Biochemist: The target is a bacterial OB-fold domain-containing protein from Domibacillus: MKKWIAAAAAAIVLSACSAEEEMVQSTFSEGTESIIEEPSEEELAEQMKEEAVPAKFTELNADEPPVGKKVAATGRVTEVIEPGLTGSFSLQAPDGTYVIMNATQTEVEINESVTVYGTVAVEKAKDGTPAINAVIVEK

The starting nanobody, numbered sequentially, is: QLQLVESGGGLVQAGGSLRLSCTASGSALYMGWFRQGPGKEREFVAVIHVHEGTTYYVDSVKGRFTISRDNAKNTLYLQMNSLKSEDTAVYYCAASRFSPMRFNYWGKGTRVTVSS

Modelled complex:
Amino acid sequence: MKKWIAAAAAAIVLSACSAEEEMVQSTFSEGTESIIEEPSEEELAEQMKEEAVPAKFTELNADEPPVGKKVAATGRVTEVIEPGLTGSFSLQAPDGTYVIMNATQTEVEINESVTVYGTVAVEKAKDGTPAINAVIVEK
Amino acid sequence: QLQLVESGGGLVQAGGSLRLSCTASGSALYMGWFRQGPGKEREFVAVIHVHEGTTYYVDSVKGRFTISRDNAKNTLYLQMNSLKSEDTAVYYCAASRFSPMRFNYWGKGTRVTVSS
Repeated sequence: MKKWIAAAAAAIVLSACSAEEEMVQSTFSEGTESIIEEPSEEELAEQMKEEAVPAKFTELNADEPPVGKKVAATGRVTEVIEPGLTGSFSLQAPDGTYVIMNATQTEVEINESVTVYGTVAVEKAKDGTPAINAVIVEK
Repeated sequence: QLQLVESGGGLVQAGGSLRLSCTASGSALYMGWFRQGPGKEREFVAVIHVHEGTTYYVDSVKGRFTISRDNAKNTLYLQMNSLKSEDTAVYYCAASRFSPMRFNYWGKGTRVTVSS
């Protein structure tokens, strides 16, 4: 994880900065006439939704959960553990409870029904509950 | 959408310290610092996973720079110690909602000048 993130981040930025060689855009406007196409936020969200598979509690609750796997879970918010946009909450789905680490721009409240999309977290919650790093929350 | 505002840049003597701040208007999965020195390409400096707290640094700053975050204030920090002339650059805050491989949100930068 450590080497992968550092190397990948550096490579991505360098490619974006030399945009005349690759189709990359949205947050990188170049001073040349070339257009560099980067995935828009909407395109990235669509890709996450297409690639995510329904979470399975028995799989995510296992001793070796599939860290980084793209998953979706639908359920009711039963607890707000840490409030705010960078907070966390408990999601009661039909097959079990998940802790959602909120990395989205959407806050949630108790009793809301939501669908989350994200990746299986490196660590389970303190009480052993499976955790998902959510990048999309839909109400 | 997600806006990033850096502050804390300035002029500092070699060997000195400086702390950069970046306030974010929303959440992201990863936040990081990049820099662009005079006549150079923008380069990676440091990144942090917002929830897991895992950090990565470019080798040239390891042991001197510390990335950290205050989630309650939605603020990213870069503590820069033992500054060298080669650290002179415009420093950019960046954020990624989806992947550690791509940063889609960027601040306008804050200038750090290290003088001898």

Structural biologist: All structures and binding outcomes here are predictions, with no experiments behind them.

Biochemist: Is the nanobody's F98M variant a tighter or a looser binder?

Structural biologist: Far looser, by prediction. F98, in CDR3, nestles against the target's helical L44 and A45 and strand residues V135 and I136. With methionine, no reliable pose emerges, suggesting that this hydrophobic patch needs a broad, rigid ring.

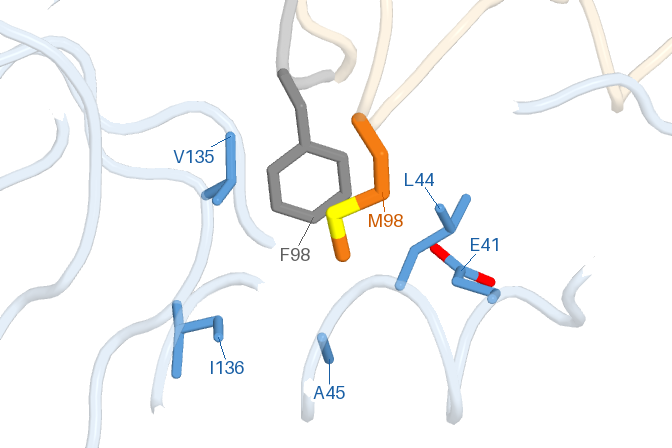
F98M, with the old side chain gray, the new orange, and target residues including L44 and V135 blue. The close-ups each come from a single predicted structure, whose polar contacts are dashed; the description keeps to bonds found in a majority of the models.

Biochemist: What does S27D do to the interaction?

Structural biologist: It is predicted to loosen it greatly. In CDR1, S27 hydrogen-bonds to the target's T86 and L85 backbone and touches A103. The aspartate variant cannot be placed confidently; a larger, charged group may fit poorly against these loops.

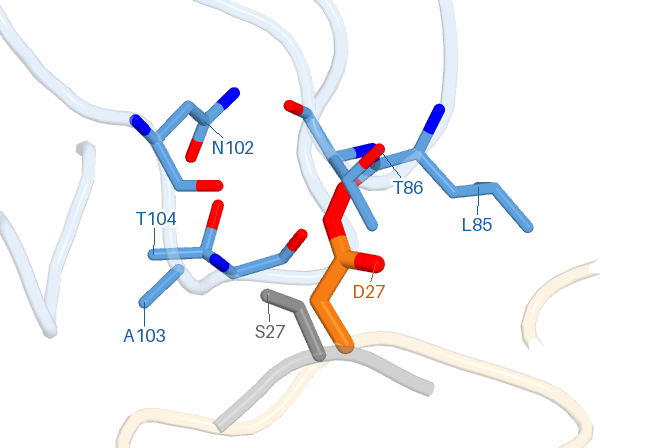
S27D beside target L85, T86 and A103.

Biochemist: Say we combine R97I and Y105K. Gain, loss, or no real change?

Structural biologist: No real change in predicted binding, so the parent stays. In CDR3, isoleucine gives up R97's salt bridge to target E41 and its hydrogen bond to the V135 backbone. K105 forms a salt bridge to E41 where tyrosine had a hydrogen bond, which may compensate.

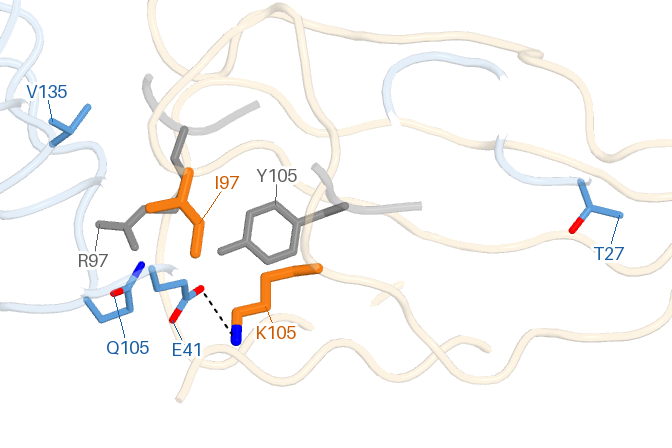
R97I and Y105K with target E41, Q105 and V135.

Biochemist: Is R102Y tighter or looser than the parent?

Structural biologist: Tighter in the model, and it becomes the parent. This CDR3 arginine rests on target P39, whereas tyrosine also reaches W4 and L44. The ring's wider nonpolar contact probably outweighs the hydrogen bond from R97 to target V135, lost as the nanobody shifts.

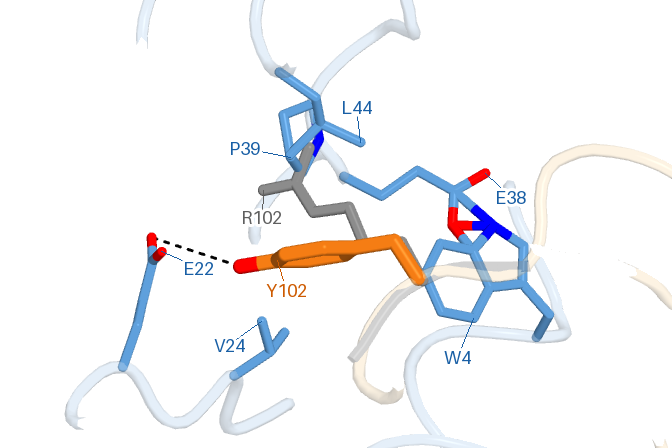
R102Y near target W4, P39 and L44, with the old binder overlaid on the new pose.

Biochemist: What does R97K do?

Structural biologist: It loosens the modelled interaction. Lysine keeps the salt bridge to target E41, but the nanobody moves and its S27 backbone loses a hydrogen bond to target Q105. Charge alone apparently doesn't replace arginine.

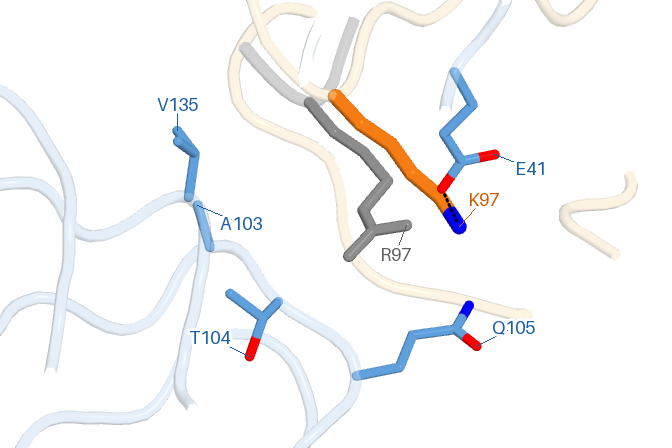
R97K with target E41 and Q105.

Biochemist: Suppose we introduce E52S. Gain or loss?

Structural biologist: A large predicted loss. E52, in CDR2, lies against target V122 and hydrogen-bonds to its backbone and to N133. Serine yields no dependable pose and is probably too short to span those partners.

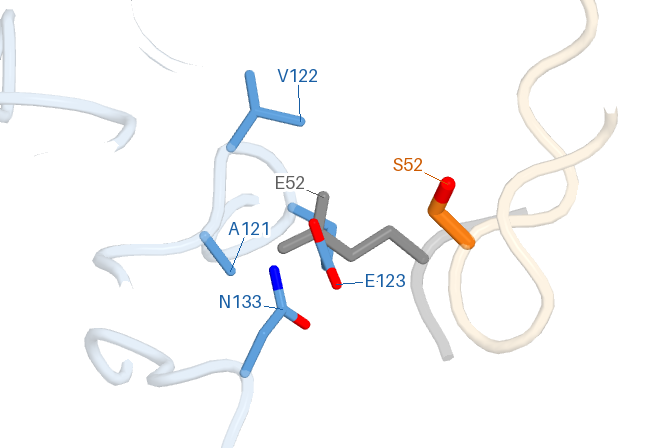
E52S near target V122 and N133.

Biochemist: Is S27Q with E52F tighter or looser?

Structural biologist: Much looser, as computed, with no trustworthy pose. The parent's S27 bonds to the target backbone at L85 and N102, where glutamine may be too bulky. Phenylalanine cannot supply E52's side-chain hydrogen bonds. Either mutation could be responsible.

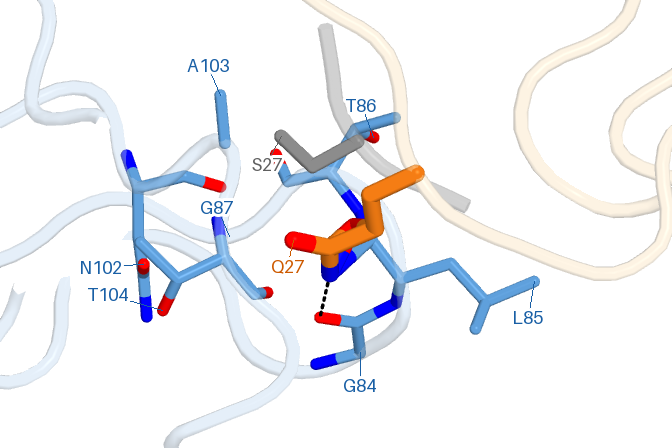
S27Q among target L85, T86 and N102.

Biochemist: What do F98L and N104A do together?

Structural biologist: They sharply weaken predicted binding, leaving the placement uncertain. Leucine removes the ring from the target's L44 and V135 patch, while alanine trims a CDR3 residue touching target E41. This echoes F98M, though the two effects can't be separated.

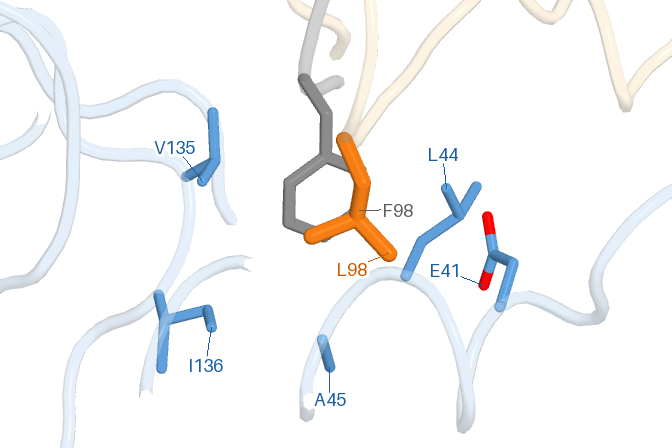
F98L facing target L44, A45, V135 and I136.

Biochemist: Would E52D plus M101D bring a gain or a loss?

Structural biologist: A predicted loss. D52 still touches target V122 but drops both hydrogen bonds. The nanobody's M101 contacts target I12 and V24, whereas aspartate lies against K3 instead. Both polar and hydrophobic contacts go, so either may matter.

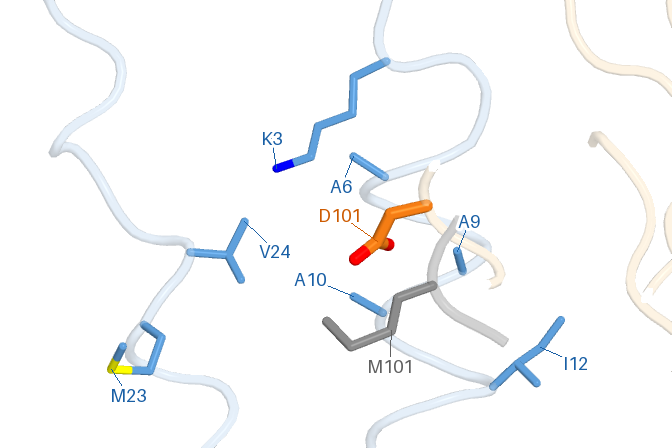
Nanobody M101D with target K3, I12 and V24.

Biochemist: Is A28S with N104L tighter or looser than the parent?

Structural biologist: Tighter by prediction, and both carry forward. Position 28 still only grazes target A103, and leucine lies against target E41 as asparagine does. Elsewhere, the nanobody's framework residues N71 and N74 gain contact with target T86, the latter through a hydrogen bond, while Y105 stops packing against E41. The benefit may be indirect.

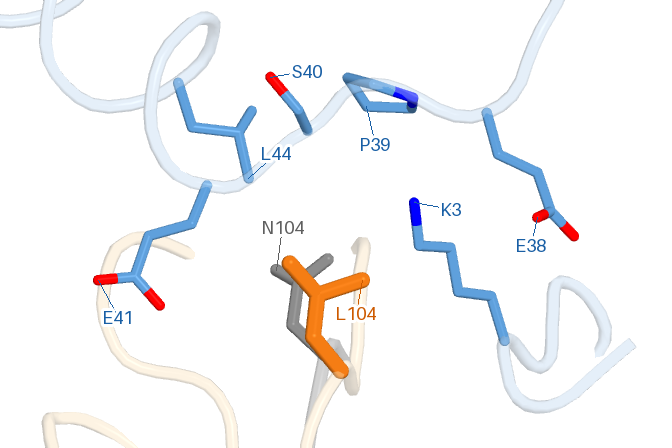
N104L near target E41 and L44.

Biochemist: What happens with F103L and L104G?

Structural biologist: The modelled interaction loosens greatly. In the parent, F103 brushes target K3 and L104 leans on target E41; neither replacement holds a stable contact. Glycine's flexibility or the missing ring may unsettle CDR3.

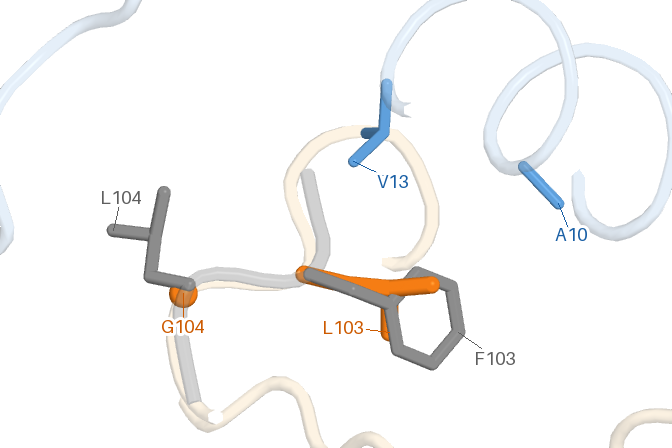
F103L and L104G with target A10 and V13, the old binder overlaid on the new pose.

Biochemist: Say we pair H51F with Y102R. Gain or loss?

Structural biologist: A large computed loss. In CDR2, phenylalanine keeps H51's contacts with target T86, M101 and N102 but loses its hydrogen bond to the N102 backbone. Arginine gains a salt bridge to target E38 and a bond to the P39 backbone, yet abandons I5 and L44. The new polar contacts seem insufficient compensation.

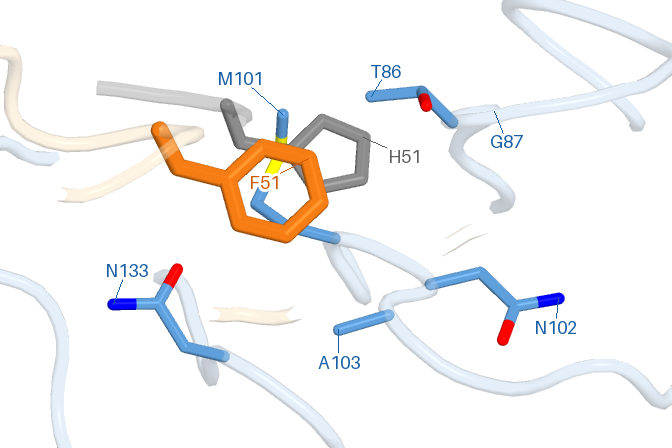
H51F against target T86, M101 and N102.

Biochemist: Is S28A alone tighter or looser?

Structural biologist: Looser in the prediction, so serine stays. Both residues merely skim target A103, so direct contact doesn't explain it. With alanine, neighbouring S27 loses its hydrogen bond to target T86, suggesting that S28 helps position CDR1.

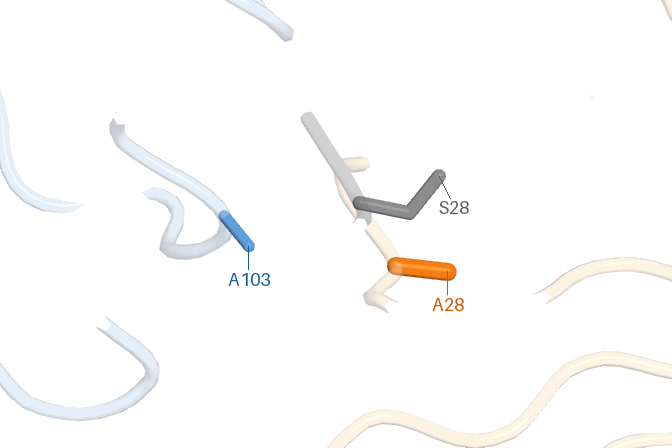
S28A beside target A103.

Biochemist: What does Y105N do to the interaction?

Structural biologist: It is predicted to tighten it, making this the parent. At the end of CDR3, asparagine hydrogen-bonds to target E41 just as tyrosine does. The smaller residue may let the nanobody settle better, though the contacts show no clear cause.

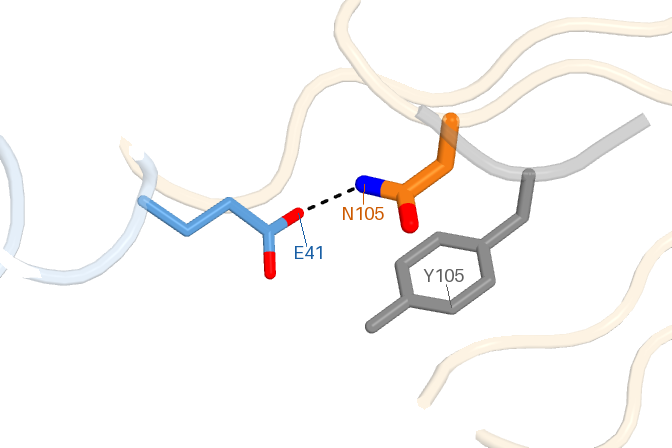
Y105N beside target E41.

Biochemist: Would E52Y be a gain, a loss, or neither?

Structural biologist: A predicted loss. Tyrosine retains the contact with target V122 and the hydrogen bonds to its backbone and N133, so the contacts leave this unexplained.

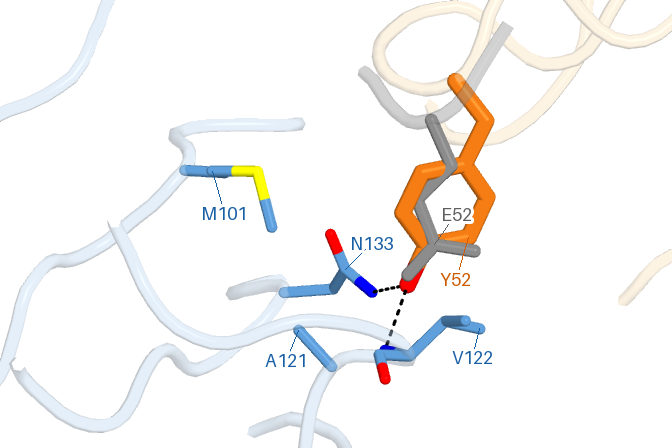
E52Y with target V122 and N133.

Biochemist: Is Y102V with L104I tighter or looser?

Structural biologist: Far looser, as modelled. Valine scarcely reaches target P39 and L44, where tyrosine sits, although isoleucine keeps target E41 and adds L44. The nanobody shifts, losing N105's hydrogen bond and bringing its own E41 near the like-charged target E33. Lost packing and repulsion may both contribute.

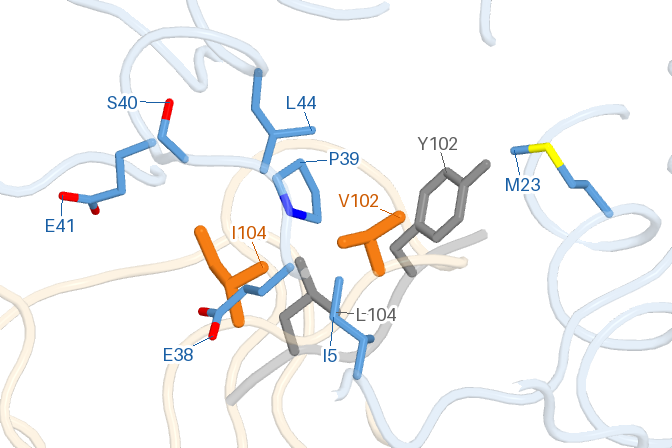
Y102V and L104I near target P39, E41 and L44.

Biochemist: What does E52D do by itself?

Structural biologist: It loosens predicted binding. Aspartate keeps the charge and still touches target V122, but loses the hydrogen bonds to that backbone and N133. Being one carbon shorter probably puts them out of reach.

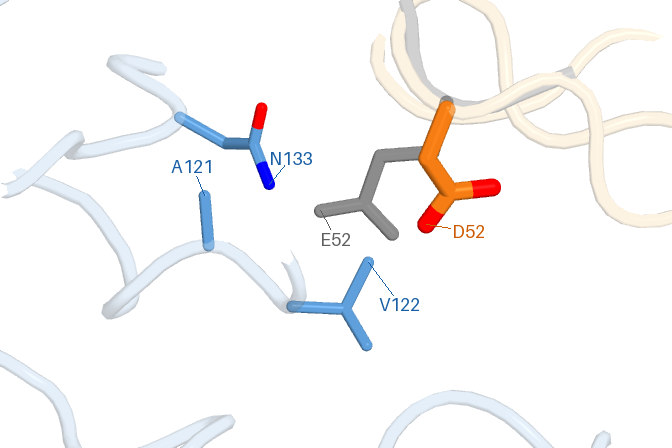
E52D near target V122 and N133.

Biochemist: Which variant ranks best overall?

Structural biologist: The one carrying A28S, R102Y, N104L and Y105N, predicted to bind far better than the start: QLQLVESGGGLVQAGGSLRLSCTASGSSLYMGWFRQGPGKEREFVAVIHVHEGTTYYVDSVKGRFTISRDNAKNTLYLQMNSLKSEDTAVYYCAASRFSPMYFLNWGKGTRVTVSS

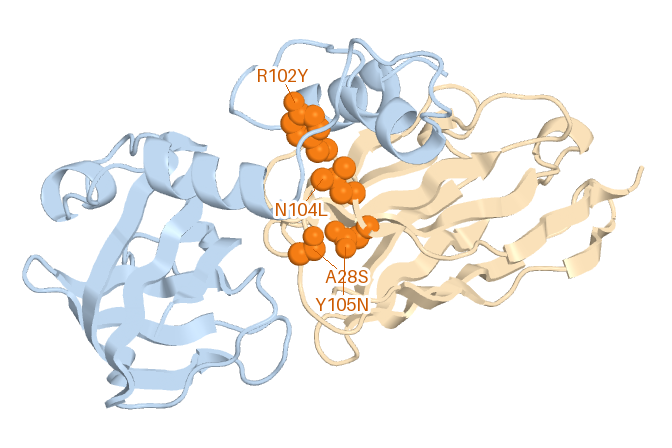
The final complex, with the target pale blue, the nanobody pale orange and side chains differing from the start as orange spheres.

Biochemist: So what does this target want from a binder?

Structural biologist: The predictions favor aromatic rings on its nonpolar surfaces: F98 against target L44, A45, V135 and I136, and Y102 against P39 and L44. Around the target's E41, they favor a salt bridge from R97, packing from L104 and a hydrogen bond from N105.

The target's loops appear to need well-fitted polar groups. Small S27, supported by S28, joins H51 at target T86 and N102, while E52 spans target V122 and N133 and outranks every replacement tried.

The predictions argue against removing either ring, enlarging position 27 or shortening position 52. Even charge-preserving mutations such as R97K and E52D weaken modelled binding, so reach and shape seem to matter alongside charge.